# Substitutions in a minibinder designed against a bacterial VapC toxin

Target, a VapC family toxin of a type II toxin-antitoxin system: MTNRLFIDTGFALSLAFASNIHYAKAVELEQEILRQQARLVTTHAVLTEIGNALSREKYRAAAARLLQGFENNPMVEIVPVTSDLYAKAFVLYRQRPDKCWGMTDCISFVVMHEQSITEALAHDIDFEQAGFTALLR

Starting binder, 88 residues: MEELIKKFDKLSEKVQKFVENGNDDKKAKQLFGTGLIIFGLGLITILAIEEQDDPDSEKSKKIKKKALKDMKEAYKLLKEAYKIFKAN

Backbone model:
Amino acid sequence: MTNRLFIDTGFALSLAFASNIHYAKAVELEQEILRQQARLVTTHAVLTEIGNALSREKYRAAAARLLQGFENNPMVEIVPVTSDLYAKAFVLYRQRPDKCWGMTDCISFVVMHEQSITEALAHDIDFEQAGFTALLR
Amino acid sequence: MEELIKKFDKLSEKVQKFVENGNDDKKAKQLFGTGLIIFGLGLITILAIEEQDDPDSEKSKKIKKKALKDMKEAYKLLKEAYKIFKAN
Repeated sequence: MTNRLFIDTGFALSLAFASNIHYAKAVELEQEILRQQARLVTTHAVLTEIGNALSREKYRAAAARLLQGFENNPMVEIVPVTSDLYAKAFVLYRQRPDKCWGMTDCISFVVMHEQSITEALAHDIDFEQAGFTALLR
Repeated sequence: MEELIKKFDKLSEKVQKFVENGNDDKKAKQLFGTGLIIFGLGLITILAIEEQDDPDSEKSKKIKKKALKDMKEAYKLLKEAYKIFKAN
């Protein structure tokens, strides 16, 4: 794996839920990230999806710790969803009605392209379709 | 488990105050952020297993044991971050 990786929602959820079919691979990647001290990039759209997925009362406090950890870790860059970023992602969203790409994925693809990031901590086929490597696949 | 969570949260509040007061030691912040991520993930893992059909299987027991070990290691990271921040 390269030294700068994009974090998708699916990676965080794969790590959190041991019943996920990607759990074992996600744990391996997490250990390698820590060993190599890889730089991580994500967006506030991804963090929002994680927070929504873990919004039940029983997970709320643990999810808050996780999200706070992303915000307080200098190895993690969190890209805000500015009007310009949203607009670029929305162009992509409108131009590919043949794909099932959600807006969060389109935002991720714009960020990865602009920062020259080729590998994503993701299992979603959308990343491969967009020309990136999904490391959980 | 509840005791570890209480200890973690108390220490986390102390460490967070250093960050809020402008202490920007990169190593200490990395230890803090990593500790928060690992602890949060470990706790979610344990809580999710307890909702499964077979939470007491040998596989589930091994995963819960690893998650608890990870949470204890995360607490050590916070203690190290706190030590660094206090020394500054």

The site was largely helical. Binder helix 2 lay along a hydrophobic stretch of the target that included L15, A16, F17, L54, Y59, A62, L66 and F70. Target R56 and K58 lay at one end, P74 and M75 at the other, and R65, Q68 and N72 along the edge.

All structures and outcomes here were computed, and none was measured. Each mutant was made from and compared with the best design so far, called the template. Substituted residues belong to the binder, and the partners they touch belong to the target.

## Mutant 1

I37→V, I38→A, G40→R and K66→E were combined. I37 had rested against target L66, G69 and F70, while the other three only grazed the target. Binding was predicted to diminish sharply, and no reliable pose emerged. Lost hydrophobic bulk or an arginine close to target R65 may have contributed.

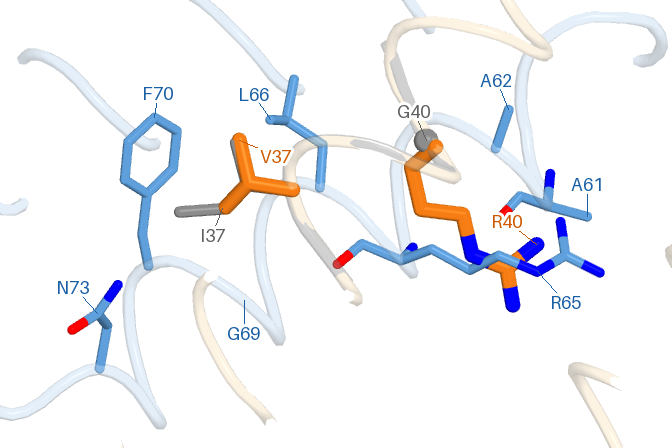
I37→V and G40→R, overlaid on the earlier design's pose near target R65, L66 and F70, with old side chains gray, new ones orange and target residues blue. These views use one predicted model apiece and draw its polar contacts as dashes; the discussion ignores those that don't recur across predictions.

## Mutant 2

This mutant carried D9→Q, V19→H, L47→E and K66→V. D9 had formed a salt bridge with target R65, L47 had lain against K58 and Y59, and the others were peripheral. It was expected to be a much weaker binder. Q9 made only a hydrogen bond to R65, and E47 lost side-chain packing with K58. Either loss could have mattered.

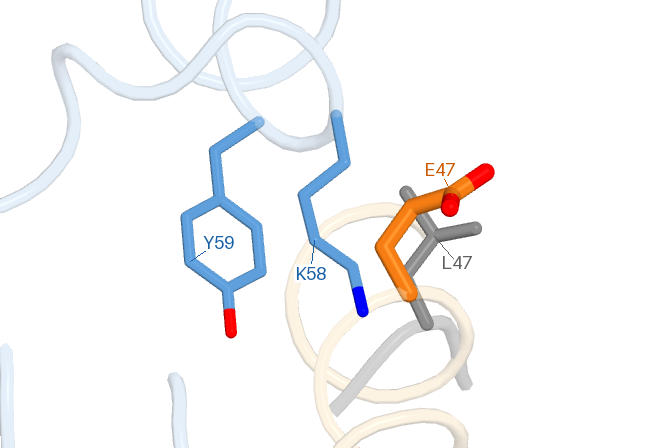
L47→E beside target K58 and Y59.

## Mutant 3

I5→L, L43→N, L47→M and K66→A came next. L43 had covered target A62, and L47 had met K58 and Y59; I5 and K66 made little or no contact. The set was expected to hurt badly. M47 preserved leucine's contacts and N43 hydrogen-bonded to R65, but binder T34, L41 and I44 lost contacts. A polar residue over A62 may have unsettled the helix's fit.

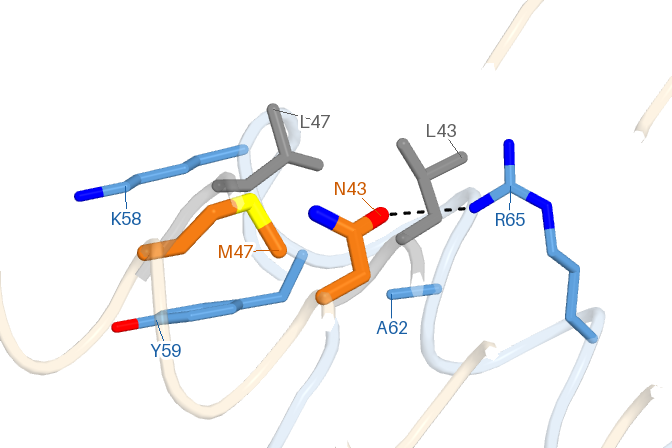
L47→M and L43→N with target K58, Y59, A62 and R65.

## Mutant 4

The substitutions were K27→V, G33→L, L36→F and I44→F. K27 had no stable partner, G33 skimmed target G69, N72 and N73, and L36 touched R65, Q68 and G69. I44 nestled among A16, F17, L54, Y59 and A62. A large drop in binding was predicted, with no dependable pose. Enlarging several target-facing residues together may have crowded the interface.

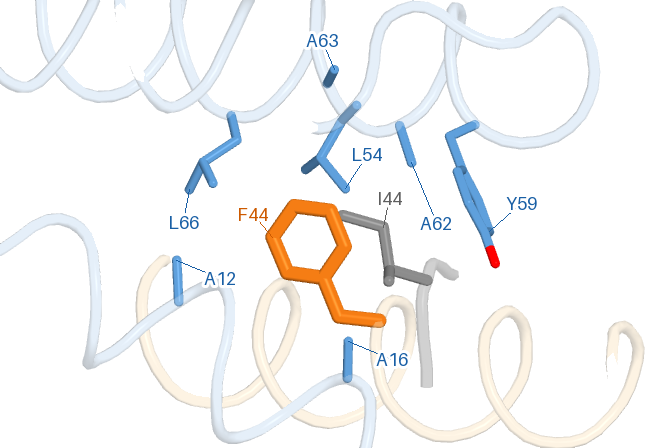
I44→F among target A16, L54, Y59 and A62.

## Mutant 5

L36→Q was paired with A48→E. L36 had lain along target R65, Q68 and G69, and A48 against F17 and Y59. The pair was predicted to boost binding, and the mutant became the template. Q36 hydrogen-bonded to Q68 and N72. E48 kept alanine's contacts and added hydrogen bonds to S19 and the A18 backbone. Both plausibly satisfied polar groups that the former hydrocarbon side chains could not, though neither was tested alone.

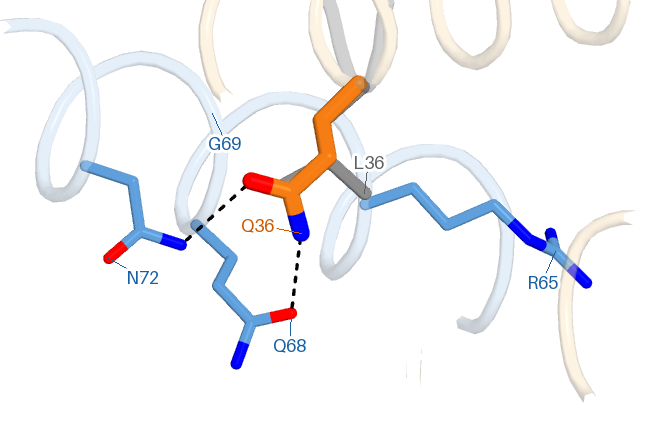
L36→Q beside target R65, Q68, G69 and N72.

## Mutant 6

Q30→K, L43→A, I44→F and E48→D were applied. Q30 had touched target P74 and M75, L43 and I44 the hydrophobic patch around A62, and E48 the region of F17, A18, S19 and Y59. A far weaker binder was expected. K30 reached target Q37, but A43 left A62, and the shorter D48 lost S19 and Y59. F44 retained isoleucine's partners, yet binder T45 and L47 lost hydrogen bonds, suggesting that the ring displaced the helix.

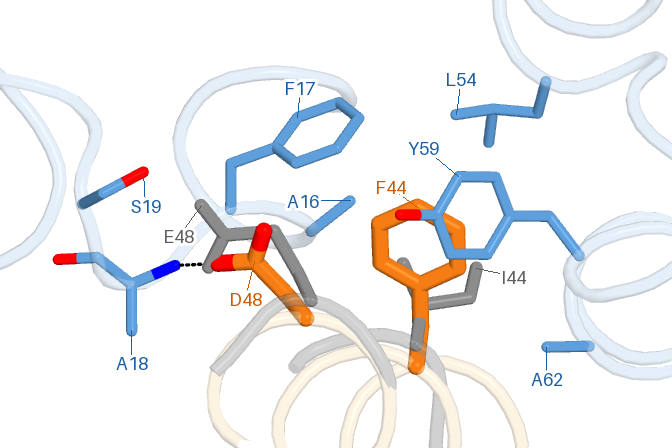
I44→F and E48→D near target A16, F17, S19 and Y59.

## Mutant 7

This mutant combined I5→T, D9→E, F39→Q and L41→K. I5, D9 and F39 had all bordered target R65, and L41 had touched L15, A16 and L66. Predicted binding was essentially unchanged, so the template stayed. E9 kept the salt bridge, while Q39 lost most contact. K41 gave up A16 and L66 but paired with target E30, perhaps offsetting the lost packing.

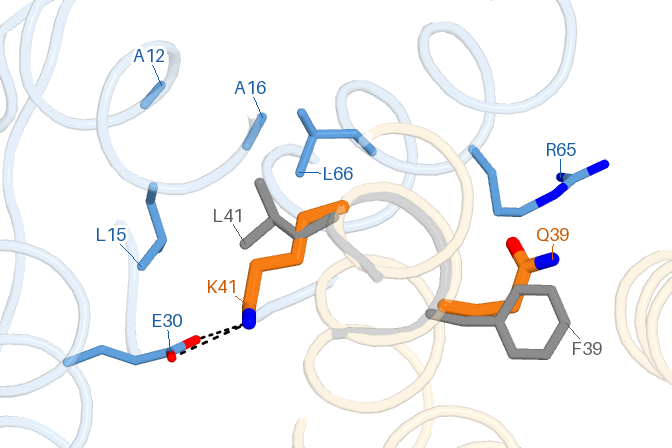
L41→K and F39→Q with target L15, E30, R65 and L66.

## Mutant 8

I44→W accompanied I49→M. I44 had filled the pocket between target A16, F17, L54, Y59 and A62, and I49 had touched A18. These were predicted to diminish binding greatly, and the binder could not be placed reliably. Tryptophan was probably too large for the pocket, although M49 could have contributed.

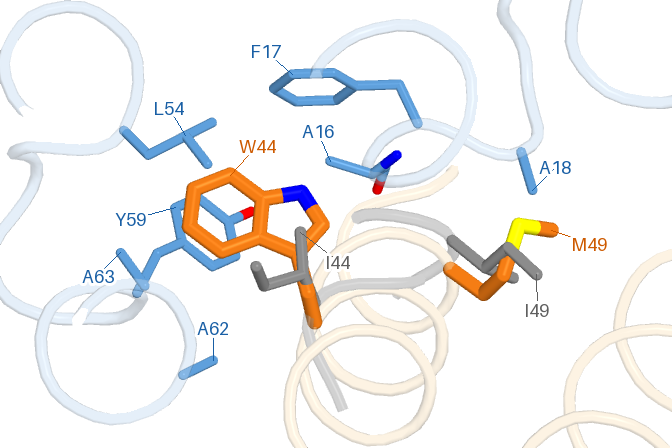
I44→W and I49→M near target A16, A18, L54 and Y59.

## Mutant 9

Q30→K and K65→A were made together. Q30 had leaned on target P74 and M75, whereas binder K65 had no lasting contact. They were expected neither to help nor to hurt, and were not retained. K30 kept both contacts and hydrogen-bonded to target Q37, a bond apparently worth little here.

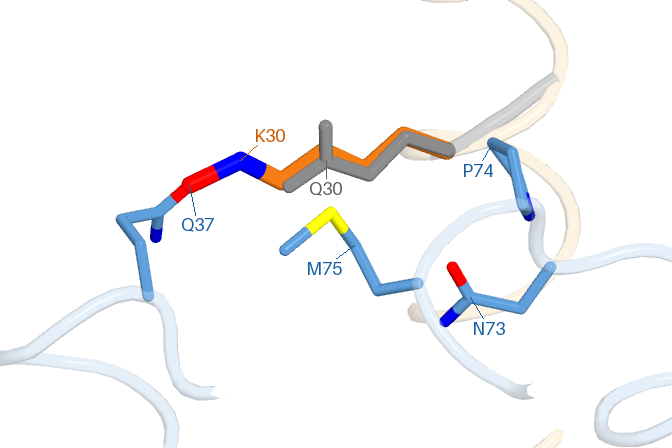
Q30→K with target Q37, P74 and M75.

## Mutant 10

K29→I, L43→Q, I44→M and I49→E were introduced. The old residues had touched target P74, A62, the pocket beside Y59, and A18, respectively. Much weaker binding was expected. M44 reached L66 but lost F17 and Y59, while I29 and E49 only brushed the target. Q43 hydrogen-bonded to R65, as N43 had. Thinner hydrophobic packing was a likely cause.

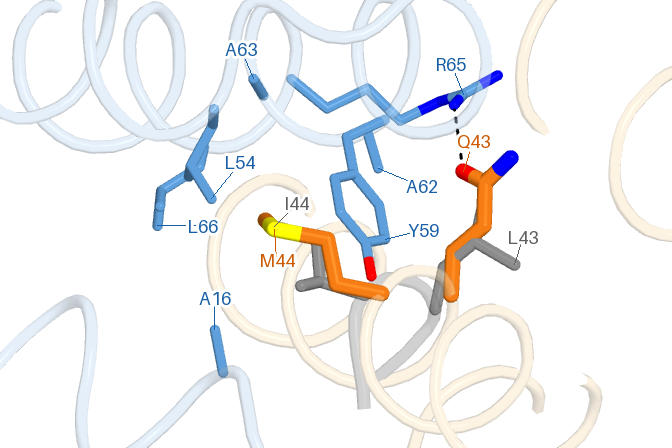
I44→M and L43→Q among target A16, Y59, A62, R65 and L66.

## Mutant 11

This mutant carried Q16→L, V19→T, I37→L and Q52→Y. Binder Q16 had hydrogen-bonded to target N72, and I37 had met L66, G69 and F70; the others were marginal. The combination was expected to hurt. L37 kept the same partners and Y52 bonded to the S19 backbone, but L16 could not bond to N72. That loss, or leucine's different shape at 37, may explain the decline.

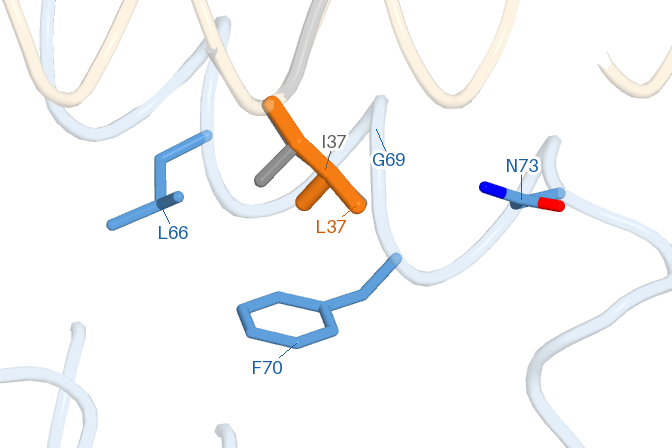
I37→L against target L66, G69 and F70.

## Mutant 12

K26→F, Q30→K, G40→S and L43→V were combined. K26 had grazed target P74, Q30 had touched P74 and M75, G40 had skimmed A62, R65 and L66, and L43 had covered A62. The mutant was expected to be a stronger binder and became the template.

F26 settled onto P74 and M75, and K30 again reached target Q37. S40 hydrogen-bonded to the backbone of A62 and L66, while V43 kept A62 covered. Because Q30→K had made little difference in mutant 9, the new aromatic packing and serine bonds were likelier contributors, though neither was isolated.

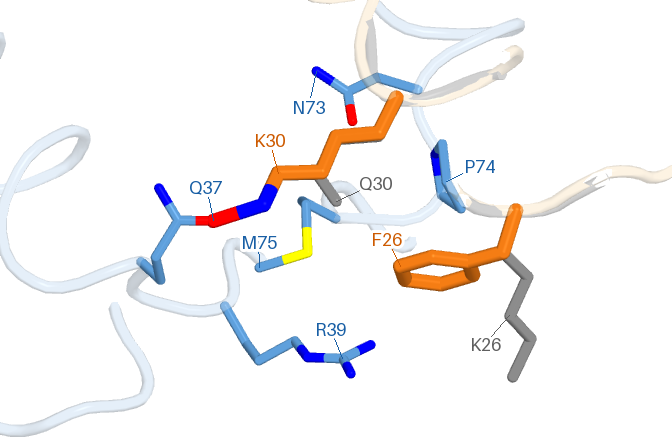
Q30→K and K26→F near target Q37, P74 and M75.

## Mutant 13

Q16→E was paired with L47→M. Binder Q16 had hydrogen-bonded to target Q68 and N72, and L47 had lain against K58 and Y59. No appreciable change in binding was predicted, and the template stood. E16 retained only N72, while M47 reproduced leucine's contacts. Methionine was thus an unlikely cause of the decline in mutant 3.

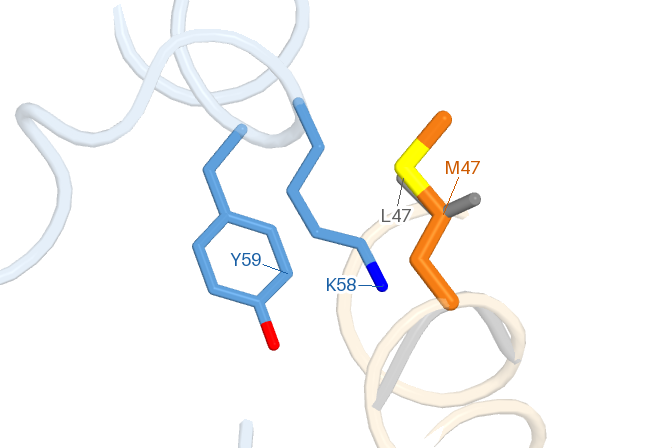
L47→M beside target K58 and Y59.

## Mutant 14

F26→W, K29→R, F32→L and F39→I were tried. F26 had touched target P74 and M75, K29 P74, F32 N72, and F39 R65. Binding was expected to stay level, and none was adopted. W26 and L32 kept their partners, R29 added a bond to the N72 backbone, and I39 drew away from R65. These edge positions seemed tolerant of similar chemistry.

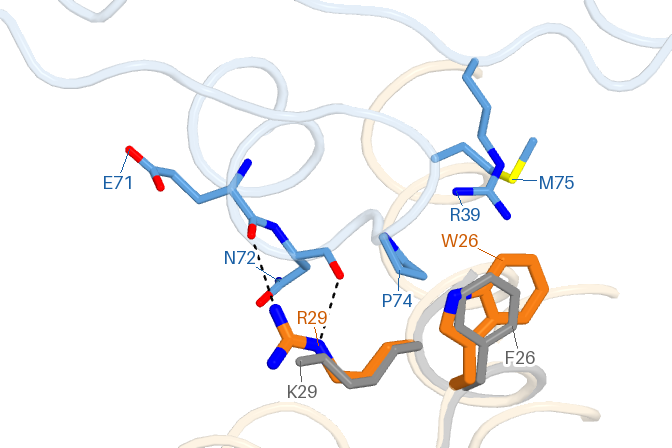
K29→R and F26→W with target N72, P74 and M75.

## Mutant 15

The substitutions were G33→L, T34→K, I44→Y and L47→I. G33 had lain close to target G69, N72 and N73, and T34 had hydrogen-bonded to N73. I44 had occupied its pocket, and L47 had adjoined K58 and Y59. They were predicted to diminish binding severely, leaving no trustworthy pose. An aromatic residue at 44 was again a suspect, as were L33 and the loss of threonine.

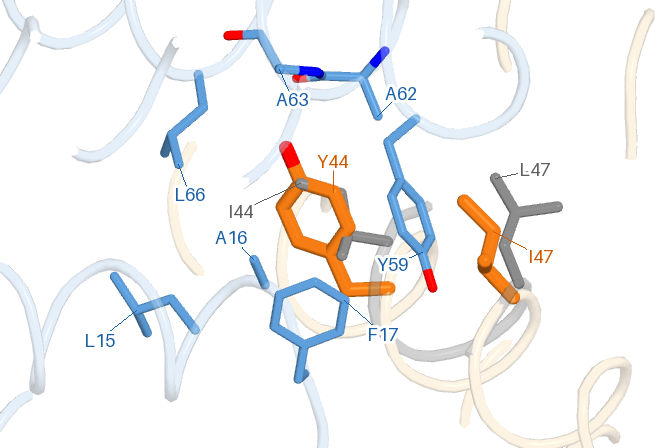
I44→Y and L47→I near target A16, F17, Y59 and A62.

## Mutant 16

This mutant combined V19→A, F26→Y, F32→I and S40→T. V19 and F32 had bordered target N72, F26 had covered P74 and M75, and S40 had bonded to the A62 and L66 backbone. It was expected to be a far weaker binder. T40 lacked those hydrogen bonds, Y26 lost M75, and I32 drew back from N72. The losses may have accumulated, or threonine's branching may have fitted poorly.

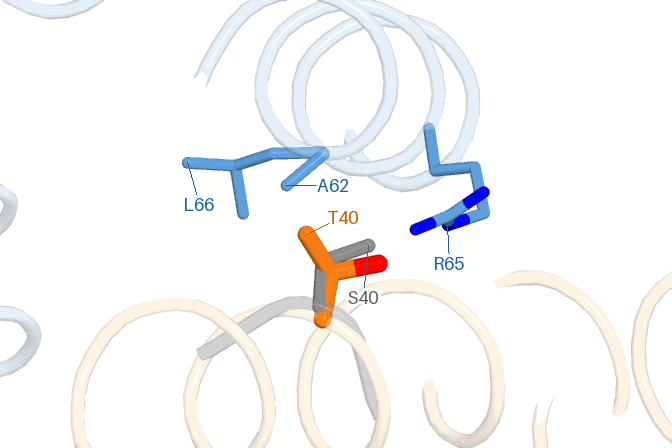
S40→T against target A62, R65 and L66.

## Mutant 17

I5→T and K66→R altered residues that had only brushed the target, at R65 and at V27 and Q31, respectively. Predicted binding held steady, and the template was kept. Both new side chains remained peripheral, probably explaining the indifference.

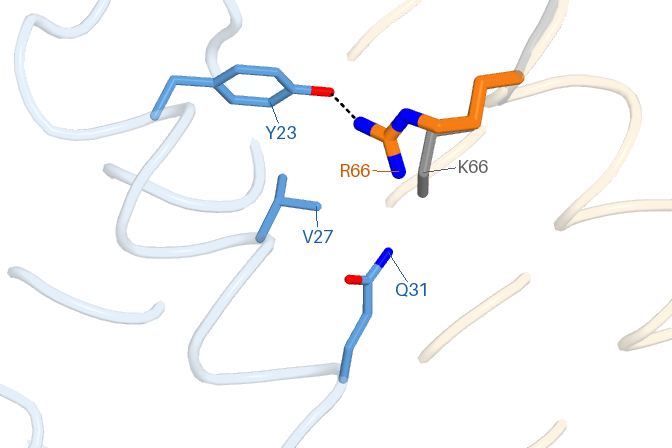
K66→R near target Y23, V27 and Q31.

## Mutant 18

G33→S, S40→Y, E48→W and I63→V were applied. G33 had skimmed target G69, N72 and N73, and I63 had touched A18 and Y23. S40 had hydrogen-bonded to A62 and L66, and E48 to A18 and S19. A weaker binder was expected. S33, Y40 and W48 all packed against the target, but the hydrogen bonds at 40 and 48 disappeared, and V63 lost Y23. Added bulk apparently did not compensate.

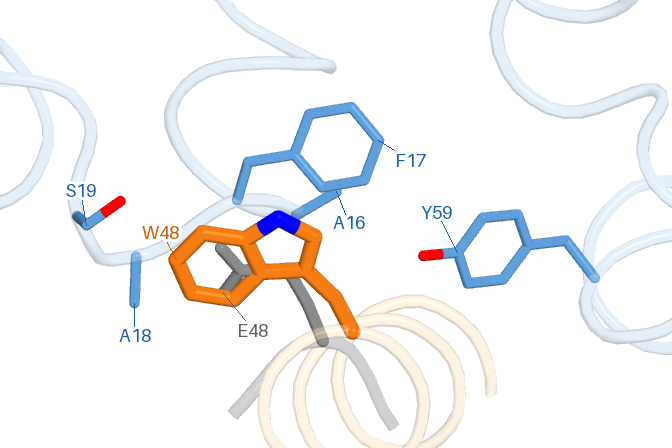
E48→W with target F17, A18, S19 and Y59.

## Mutant 19

G33→Y and S40→W replaced the glycine near target G69, N72 and N73 and the serine bonded to A62 and L66. Little change in binding was predicted, and the template remained. Y33 lay against N72 and N73, and W40 against A62, R65 and L66. Broader packing may have balanced the lost hydrogen bonds, so neither position strictly required a small residue.

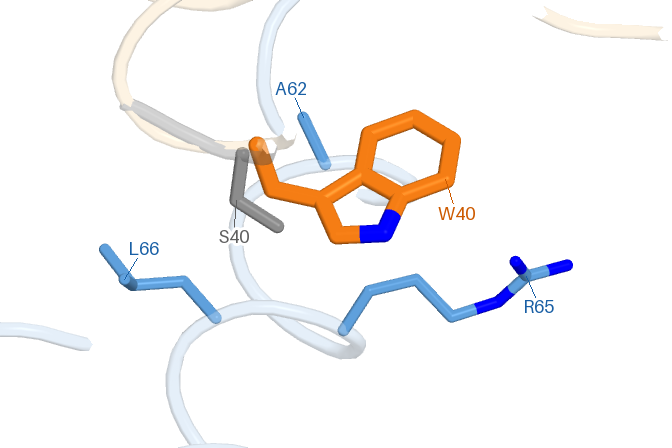
S40→W against target A62, R65 and L66.

## The resulting design and the target's preferences

Mutant 12 was the best overall, carrying K26→F, Q30→K, L36→Q, G40→S, L43→V and A48→E. Its interface was modelled with confidence, and it was predicted to bind far more strongly than the starting design.

Final binder: MEELIKKFDKLSEKVQKFVENGNDDFKAKKLFGTGQIIFSLGVITILEIEEQDDPDSEKSKKIKKKALKDMKEAYKLLKEAYKIFKAN

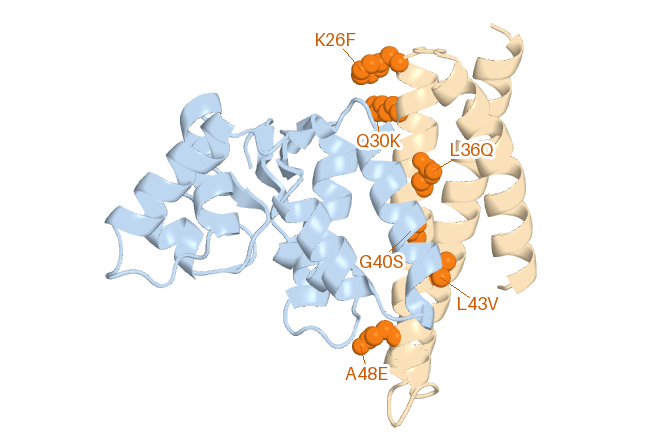
The whole final complex, with the target pale blue, the binder pale orange and side chains that differ from the start as orange spheres.

The predictions favored an aliphatic center on binder helix 2: I44 in the pocket beside target Y59, I37 against L66 and F70, valine or leucine at 43 over A62, and leucine or methionine at 47. L41 extended this surface, although a lysine reaching target E30 was tolerated.

Around that center, they favored polar side chains with partners in reach: Q36 for target Q68 and N72, E48 for A18 and S19, and S40 for the A62 and L66 backbone. An acid at binder position 9 paired with target R65, and binder E51 with R56 and K58. Phenylalanine or tryptophan at 26 covered target P74 and M75.

The predictions argued against replacing I44, since every mutant that did so was expected to bind far more weakly. The same held for asparagine, glutamine or alanine at 43, leucine at 33, and arginine or threonine at 40. All were tested alongside other substitutions, so these cautions remain inferences.